# A nanobody against a bacterial 2-iminobutanoate/2-iminopropanoate deaminase

The binder, a nanobody, covers a patch of helices and adjoining loops on bacterial 2-iminobutanoate/2-iminopropanoate deaminase, where nonpolar side chains lie among lysines and glutamates. All structures and outcomes here come from computation, and none from experiment.

Target sequence: MKNIKITCKNAPKAIGPYSHAVEASGKLLFVSGQLPVDPKTNKFVARGIVEQTQQALMNAKAILKTAGYELTDICKTTVFLSDIQNFTAMNQVYAEILGEVNPARSAFEVANLPLGALVEIELIASK

Starting nanobody: DVQLQASGGGSVQAGGSLRLSCVASQNLLSIYSIGWYRQVPGSQRERVALIGRYFTDYAGSVEGRFTISRDNAKNSIYLQMNNLKPEDSAVYYCRAYAGGSYWGQGTQVTVSS

Predicted starting complex, target first:
């Protein structure tokens, strides 16, 4: 039992699939930012934000499994968006997969992403 | 609030199969995810399988043997459990995530050697 979710009554309420903080003391795994590249074809997923978010998270899941980690071990995520207007649609896909895990999270708009991607997701796991 | 009714538990010999069902009171497309957890007395609940609109996931201990599916028209999910082992014996709970967790009542699965 390594990850402890922290809720602070004196901070703004978390209104999404994330925690105020996560305390982690286990063996750390740092997962590189995942772009929406299909591992079967090694091609960029030239689709919308939903498909790209799904692919980025599926890539992250595969890396976790290779390293012997599970989705429930994720303690921190960072979501990079090329356009903040995509936040709600990204968040829907994210919540399906990670909503109950509820990692600490930052999500924000950046000027550009590699390959013209709409989203990139990096994460840290601990167990 | 999401109301969940689980069914389909029972007793089976090792190597056998069971199919669990869970009916949700809301349209499955209006919730983020729904799935199955199991609990052996004295242990924490373990996530077994999860299904959303775009994603499915399984615990490593059941991958390849269990299959989660859904029928959106019936607001139902199913867990097909094949090649059951004694260590799969547990109370199985249906759970929905819709900004918070909502749990159904448990259904007992017992696998005898």
């Amino acid at each position: 039992m390594k990850n402890i979710k922290i809720t602070c009554k004196n901070a703004p309420k978390a209104i999404g699939p994330y925690s105020h903080a996560v305390e982690a003391s286990g063996k750390l795994l740092f997962v590189s930012g995942q772009l929406p590249v299909d591992p079967k074809t090694n091609k960029f997923v030239a689709r919308g934000i939903v498909e790209q978010t799904q692919q980025a998270l599926m890539n992250a899941k595969a890396i976790l499994k290779t390293a012997g980690y599970e989705l429930t071990d994720i303690c921190k995520t960072t979501v990079f968006l090329s356009d903040i207007q995509n936040f709600t649609a990204m968040n829907q896909v994210y919540a399906e997969i990670l909503g109950e895990v509820n990692p600490a999270r930052s999500a924000f708009e950046v000027a550009n992403l590699p390959l013209g991607a709409l989203v990139e997701i990096e994460l840290i796991a601990s167990k | 609030d999401v109301q969940l009714q689980a069914s389909g538990g029972g007793s089976v010999q090792a190597g056998g199969s069971l199919r669990l069902s869970c009916v949700a009171s809301q349209n499955l497309l209006s919730i983020y995810s729904i799935g199955w957890y199991r609990q052996v007395p004295g242990s924490q609940r373990e996530r077994v399988a999860l299904i959303g609109r775009y994603f499915t996931d399984y615990a490593g201990s059941v991958e390849g043997r269990f299959t989660i599916s859904r029928d959106n028209a019936k607001n139902s999910i199913y867990l097909q459990m094949n090649n059951l082992k004694p260590e799969d014996s547990a109370v199985y709970y249906c759970r929905a995530y819709a900004g918070g967790s909502y749990w159904g009542q448990g259904t007992q699965v017992t696998v005898s050697s």

Residues are numbered sequentially along each chain, not by an antibody scheme. At the start, the nanobody's second binding loop, CDR2, rests Tyr54 and Phe55 on the target's helices, while CDR1 lies near target Glu96. CDR3 and the supporting framework meet the target loop carrying Glu100.

Each round makes one or more replacements in the nanobody and is compared with the baseline, the best design so far.

## What comes of tyrosine 32 to phenylalanine, glycine 52 to asparagine, aspartate 57 to tryptophan and tyrosine 58 to phenylalanine?

Predicted affinity is far lower, and the starting design remains the baseline. The variant has no reliable placement on the target, so explanations must come from the old contacts. Tryptophan cannot keep binder Asp57's salt bridge to target Lys61, and asparagine adds bulk near target Glu96. Either might contribute.

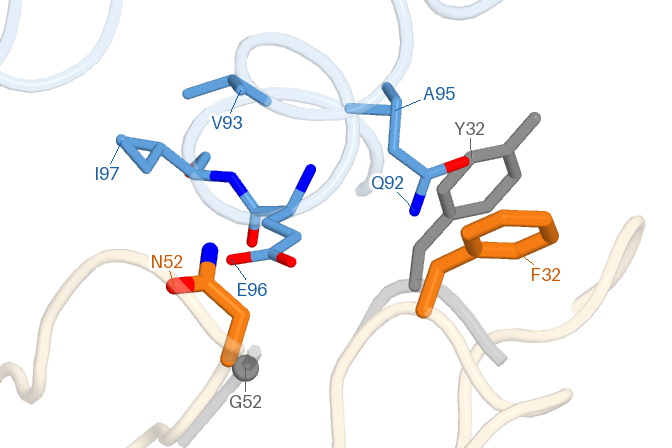
Tyrosine 32 to phenylalanine and glycine 52 to asparagine, overlaid on the earlier pose near target Gln92, Ala95 and Glu96, with old side chains gray, new ones orange and target residues blue. Here and below, any dashes link polar atoms that lie close in one sampled model; the text follows the consensus of the predictions, so the two can differ.

## How do glycine 52 to tyrosine, tyrosine 54 to histidine, phenylalanine 55 to tryptophan and threonine 56 to glutamate fare?

This variant comes out far behind in the prediction, without a dependable pose. In the baseline, binder Tyr54 lies against target Val50, Val93 and Glu96, and Phe55 against target Met58, Leu71 and Ile97. Altering both rings while enlarging residue 52 may spoil this largely nonpolar fit.

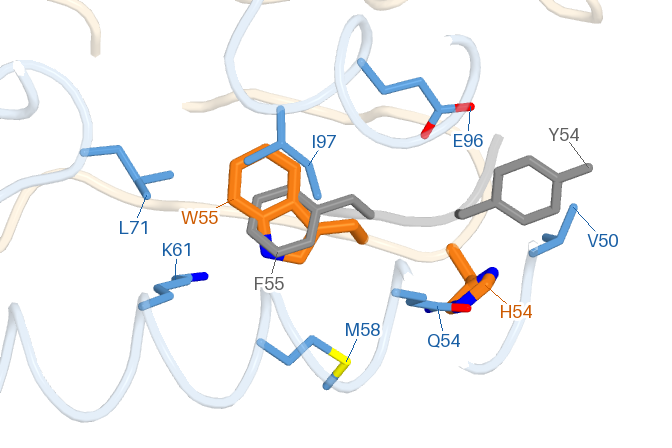
Phenylalanine 55 to tryptophan and tyrosine 54 to histidine, overlaid on the earlier pose near target Val50, Met58 and Ile97.

## What about tyrosine 32 to asparagine, arginine 53 to leucine, phenylalanine 55 to tryptophan and tyrosine 97 to glutamate?

Computed binding goes down sharply, and the pose is uncertain. The larger ring at 55 may again fit poorly. In CDR3, binder Tyr97 touches target Gly99 and hydrogen-bonds to its backbone, so a glutamate there could bring negative charge close to target Glu100.

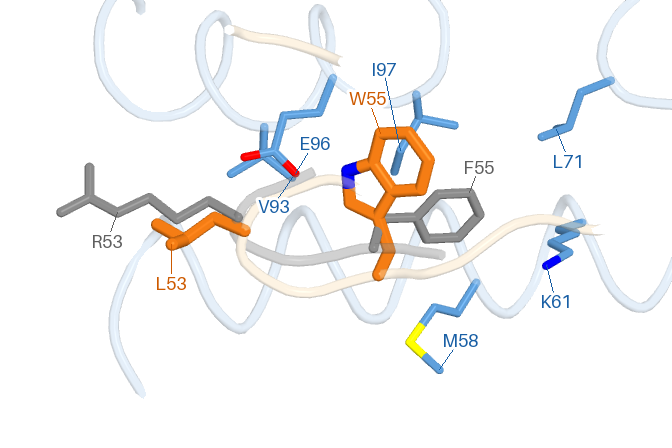
Phenylalanine 55 to tryptophan and arginine 53 to leucine, overlaid on the earlier pose near target Met58, Glu96 and Ile97.

## What follows from leucine 50 to histidine, glycine 52 to tyrosine and tyrosine 54 to arginine?

The result is a much poorer predicted binder, with no trustworthy pose. Binder Leu50 and Gly52 only graze target Glu96 in the baseline, but light contact need not mean spare room. A ring in place of glycine could crowd the interface or reshape CDR2.

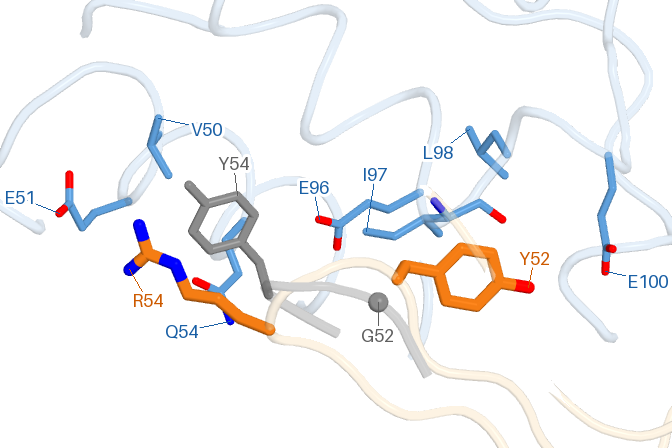
Tyrosine 54 to arginine and glycine 52 to tyrosine, overlaid on the earlier pose near target Val50, Gln54 and Glu96.

## Where do tyrosine 32 to tryptophan, arginine 53 to asparagine and phenylalanine 55 to leucine lead?

Predicted binding is greatly reduced, and no clear pose emerges. Leucine is nonpolar but may fill the space beside target Met58 and Ile97 less well than binder Phe55. Tryptophan also enlarges the CDR1 side chain facing target Gln92 and Ala95.

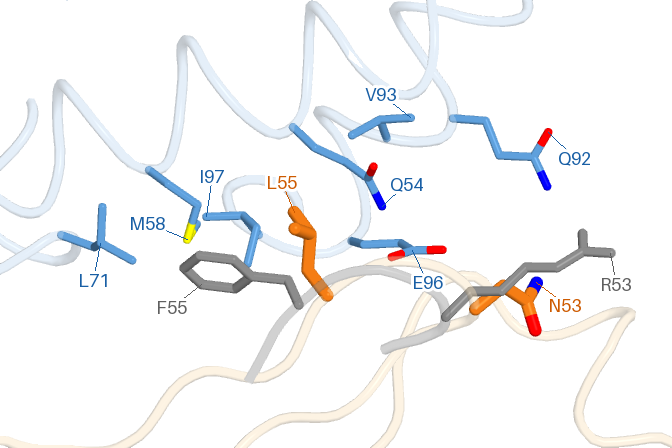
Phenylalanine 55 to leucine and arginine 53 to asparagine, near target Met58, Glu96 and Ile97.

## What happens with arginine 53, phenylalanine 55 and aspartate 57 each to tyrosine, plus tyrosine 97 to valine?

Predicted affinity is much lower, with the placement unresolved. Tyrosine at 55 brings a hydroxyl toward nonpolar target residues, tyrosine at 57 gives up the charge pairing with target Lys61, and valine may fall short of target Gly99. Their effects cannot be separated.

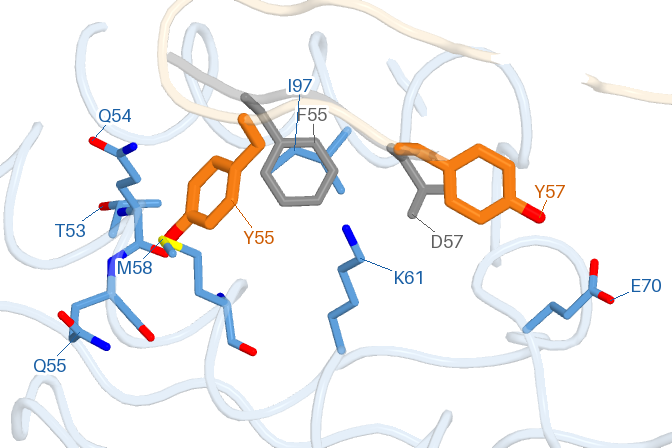
Phenylalanine 55 and aspartate 57 each to tyrosine, overlaid on the earlier pose near target Met58, Lys61 and Ile97.

## How do tyrosine 54 to arginine, aspartate 57 to methionine, tyrosine 58 to threonine and tyrosine 97 to arginine compare?

They come out far behind in the prediction and yield no reliable pose. Methionine removes the acid facing target Lys61, and two rings that rest on the target become flexible, charged chains. Binder Tyr58 has no stable contact to lose.

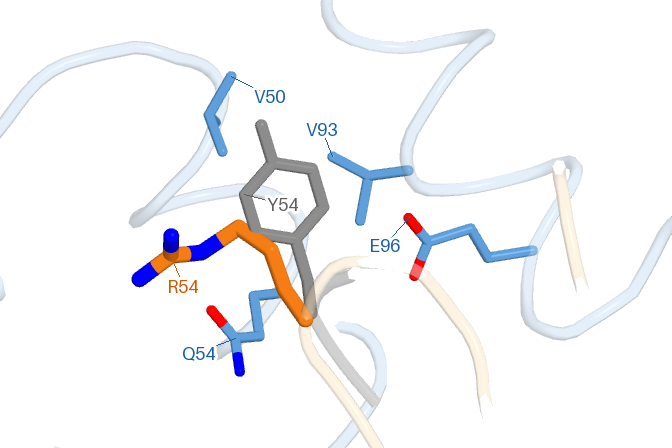
Tyrosine 54 to arginine, overlaid on the earlier pose near target Val50, Gln54, Val93 and Glu96.

## What comes of tyrosine 32 to tryptophan, glycine 52 to aspartate, threonine 56 to valine and tyrosine 58 to tryptophan?

Computed binding goes down steeply, and the pose is again uncertain. Aspartate would sit near the like-charged target Glu96. Since every variant lacking binder Gly52 has fared badly, the position may simply need glycine's small size or flexibility.

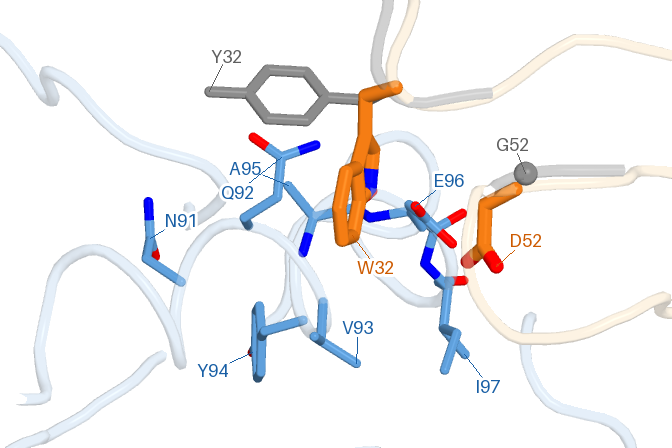
Tyrosine 32 to tryptophan and glycine 52 to aspartate, overlaid on the earlier pose near target Gln92, Ala95 and Glu96.

## What about tyrosine 32 to leucine, isoleucine 34 to leucine and tyrosine 54 to arginine?

Predicted binding is essentially unchanged, so the baseline stays. Binder Leu32 only brushes the target, and residue 34 has no stable contact either way. Arg54 loses the ring's packing but keeps the backbone hydrogen bonds to target Gln54 and Glu96, while binder Tyr58 gains one to target Lys65. Arginine at 54 is thus tolerated here, which suggests it does not alone explain the earlier losses.

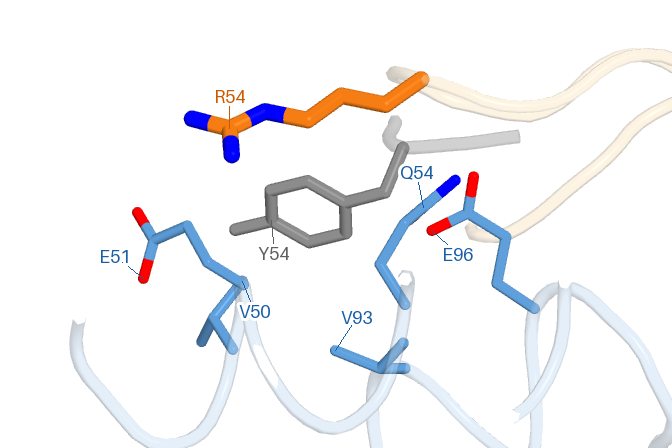
Tyrosine 54 to arginine, near target Val50, Gln54 and Glu96.

## What does threonine 56 to isoleucine do?

Predicted affinity is higher, and this becomes the baseline. Where binder Thr56 hardly reaches target Lys61, Ile56 makes a backbone hydrogen bond with it. Binder Phe55 gains contact with target Leu57, and framework Gln44 and Arg47 with target Lys2 and Thr72, respectively. Isoleucine shows no packing of its own on the target, so it may work by adjusting how CDR2 sits.

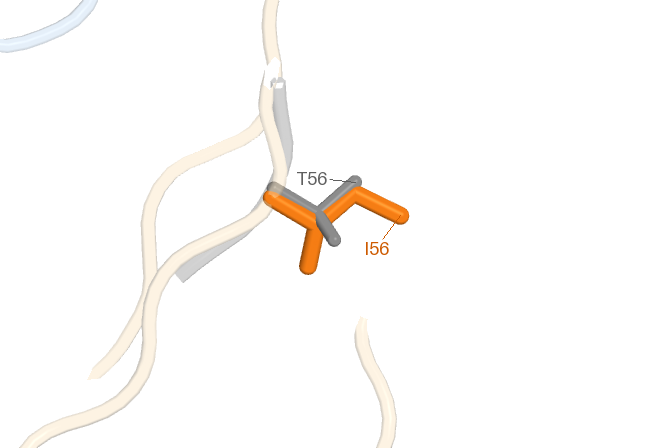
Threonine 56 to isoleucine, with no target residue close enough to be drawn.

## How do tyrosine 32 to phenylalanine, serine 33 to valine and tyrosine 54 to glutamine fare?

The variant is a far poorer predicted binder, lacking a dependable pose. In the baseline, binder Ser33 hydrogen-bonds to the backbone of target Glu96, which valine's side chain cannot do. Losing that bond along with the ring at 54 may be too much.

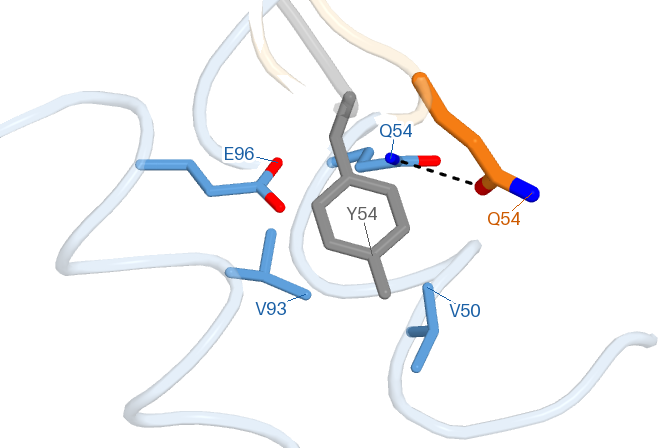
Tyrosine 54 to glutamine, near target Val50, Gln54, Val93 and Glu96.

## What follows from serine 33 to tyrosine, glycine 52 and arginine 53 each to proline, and tyrosine 54 to phenylalanine?

Predicted binding is heavily reduced, with no clear placement. Binder residues 53 and 54 both make backbone hydrogen bonds with target Glu96, and consecutive prolines could distort that stretch. Tyrosine is also much bulkier than the serine beside the same glutamate.

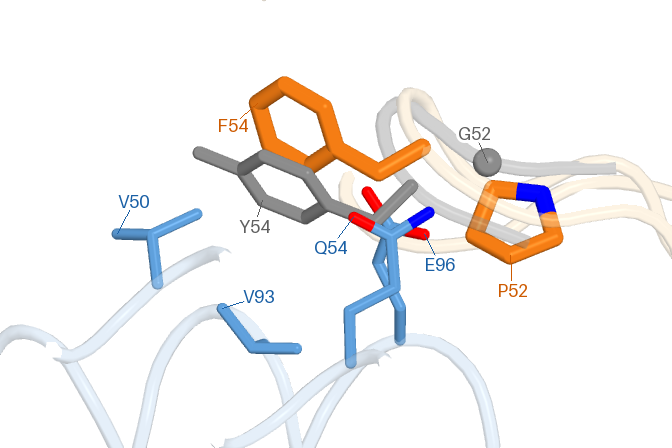
Tyrosine 54 to phenylalanine and glycine 52 to proline, overlaid on the earlier pose near target Val50 and Glu96.

## Where do tyrosine 32 to asparagine, arginine 53 to glutamine and arginine 95 to asparagine lead?

Computed binding goes up greatly, and all three enter the baseline. Binder Asn32 gives up the packing on target Gln92 and Ala95, while Gln53 keeps the backbone bond to target Glu96. Binder Tyr54 now rests against target Gln54, and Arg47 bonds to the backbone of target Ile97.

Both salt bridges to target Glu100, from binder positions 47 and 95, disappear, as does binder Gln44's hydrogen bond to target Lys2. Smaller, neutral side chains may let the nanobody sit more comfortably, though this round cannot credit any one replacement.

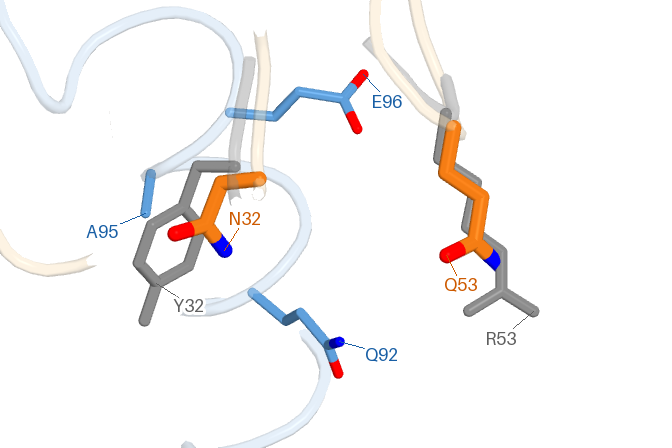
Tyrosine 32 to asparagine and arginine 53 to glutamine, near target Gln92, Ala95 and Glu96.

## What does serine 101 to glycine do?

Predicted affinity is about the same, and the baseline keeps its serine. Binder Ser101, in CDR3, hydrogen-bonds to target Glu100, whereas glycine scarcely meets it. That bond appears dispensable, perhaps because water can take its place.

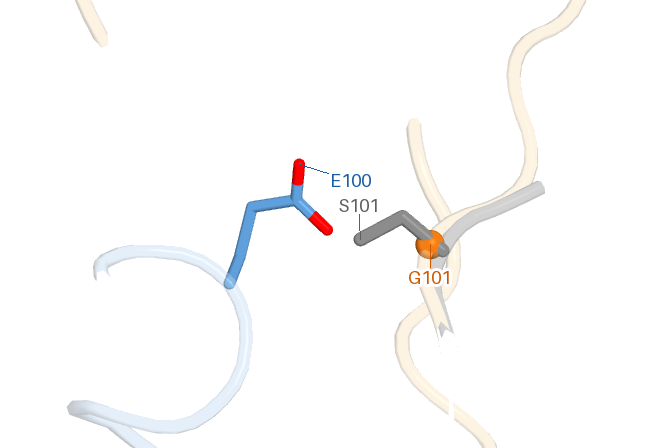
Serine 101 to glycine, beside target Glu100.

## What happens with serine 33 to aspartate, tyrosine 58 to lysine and serine 101 to leucine?

This design comes out far behind in the prediction and adopts a different pose. Binder Asp33 bonds to target Asn91 instead of Glu96, Leu101 lies against target Ala95 and Glu96, and Lys58 finds no stable partner. Repulsion between Asp33 and target Glu96 could help drive the shift.

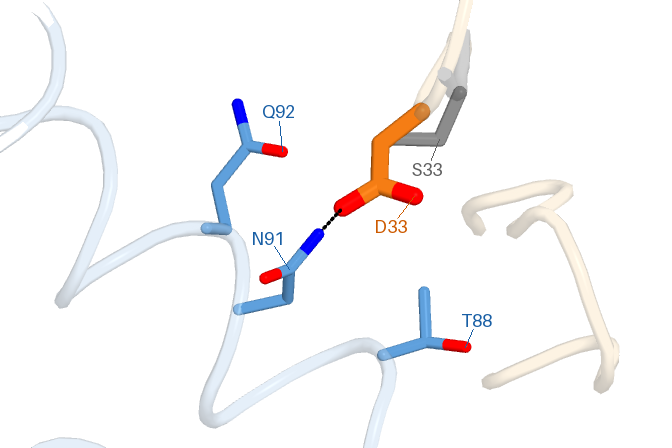
Serine 33 to aspartate, with the old binder overlaid on the new pose, near target Thr88, Asn91 and Gln92.

## How do isoleucine 34 to leucine, tyrosine 58 to leucine, glycine 100 to arginine and serine 101 to glycine compare?

Predicted binding is improved, and all four are carried forward. Binder Tyr58 only skims target Lys61 and Glu70, but Leu58 makes a backbone hydrogen bond to target Lys65. Binder Asp57 takes over the salt bridge to that lysine from framework Glu63, despite nearing the like-charged target Glu70, and Ile56 shows its backbone bond to target Lys61 again.

Binder Leu34 and Arg100 have no stable target contact, and Gly101 made little difference alone. A better-seated CDR2 is a plausible explanation, but no replacement is isolated as the cause.

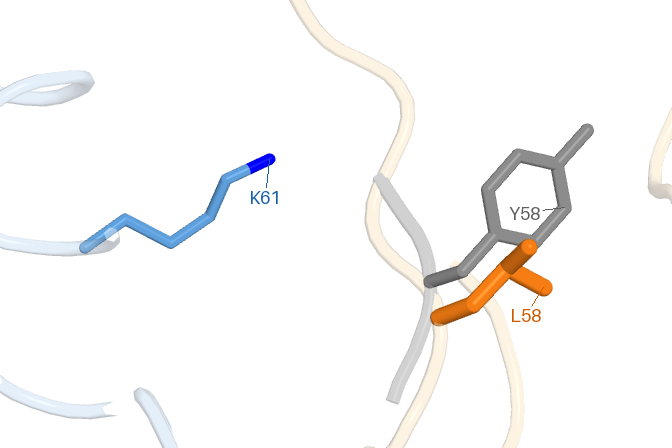
Tyrosine 58 to leucine, near target Lys61.

## What comes of tyrosine 54 to leucine, phenylalanine 55 to arginine, tyrosine 97 to valine and arginine 100 to lysine?

Predicted affinity is far lower, with no trustworthy pose. Binder Phe55 now nestles among target residues including Leu57, Met58, Val93 and Ile97, an unfavorable setting for arginine's charge. The rings at binder positions 54 and 97 also go, while residue 100 has no contact to lose.

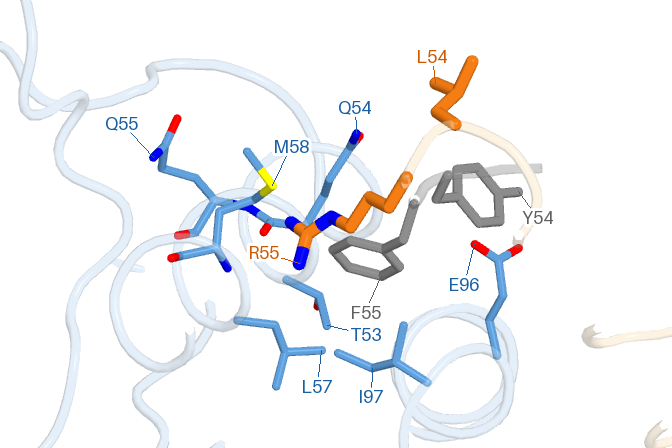
Phenylalanine 55 to arginine and tyrosine 54 to leucine, overlaid on the earlier pose near target Leu57, Met58 and Ile97.

## What does asparagine 95 to arginine do?

Computed binding goes down sharply, so asparagine stays. Binder Asn95 hydrogen-bonds to target Glu100. Arginine instead packs against it and forms a salt bridge, and binder Tyr37 adds a hydrogen bond to the same glutamate.

These contacts do not explain the loss, though crowding or the cost of stripping water from charged groups might. Because this replacement stands alone, it suggests that removing Arg95 contributed to the earlier large gain.

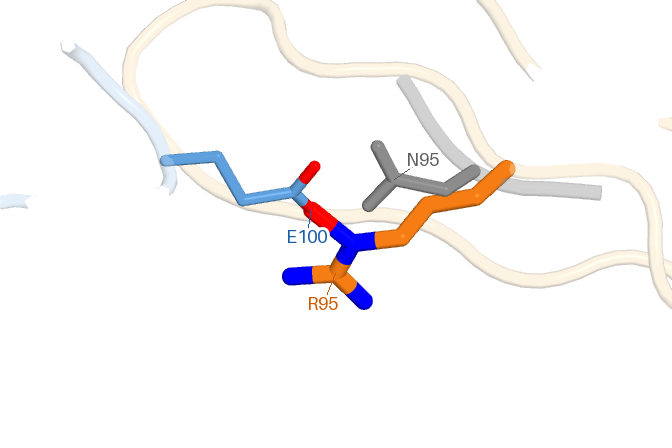
Asparagine 95 to arginine, beside target Glu100.

## What about tyrosine 54 to histidine, aspartate 57 to serine and alanine 59 to glycine?

Predicted binding is greatly reduced, and the pose is unresolved. Serine cannot maintain binder Asp57's salt bridges to target Lys61 and Lys65. Histidine may cover target Val50 and Val93 less well, and glycine at the lightly contacting position 59 could loosen CDR2.

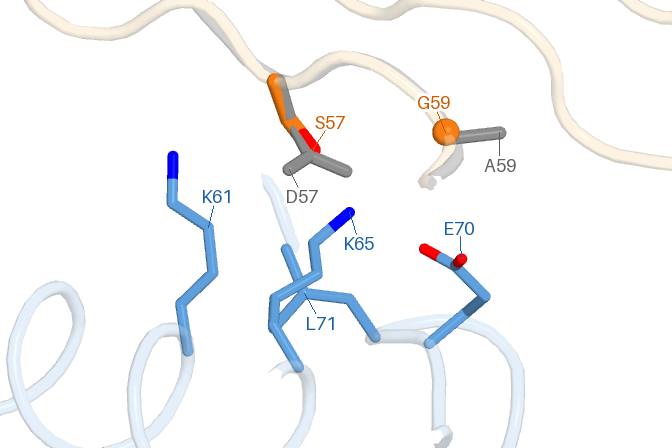
Aspartate 57 to serine and alanine 59 to glycine, overlaid on the earlier pose near target Lys61, Lys65 and Glu70.

## Which design is best overall?

The baseline that combines Asn32, Leu34, Gln53, Ile56, Leu58, Asn95, Arg100 and Gly101 is a far better predicted binder than the starting nanobody, and its interface is modelled with confidence.

Final nanobody: DVQLQASGGGSVQAGGSLRLSCVASQNLLSINSLGWYRQVPGSQRERVALIGQYFIDLAGSVEGRFTISRDNAKNSIYLQMNNLKPEDSAVYYCNAYAGRGYWGQGTQVTVSS

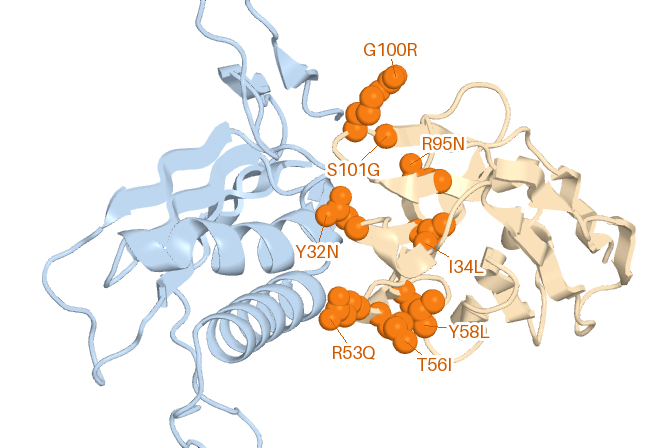
The whole final complex, with the target pale blue, the binder pale orange and side chains that differ from the start as orange spheres.

## What does this target want from a binder?

The predictions favor an interface carried by CDR2. Binder Phe55 fills the nonpolar patch around target Leu57, Met58, Val93 and Ile97, with Tyr54 beside it on target Val50, although arginine at 54 is tolerated in one combination. An acid at binder position 57 pairs with target Lys61 and Lys65. Backbone hydrogen bonds run along this stretch, and isoleucine at 56 improves predicted binding on its own.

Near target Glu96, the predictions favor glycine at binder position 52 and a small hydrogen-bond donor, serine, at 33. At the target's Gly99 and Glu100, they favor binder Tyr97 and a short, neutral Asn95.

They argue against arginine at 95, despite its salt bridge. They also discourage replacing binder Ser33, Gly52, Phe55, Asp57 or Tyr97, with the caution that these positions change only alongside others, so their individual importance is inferred.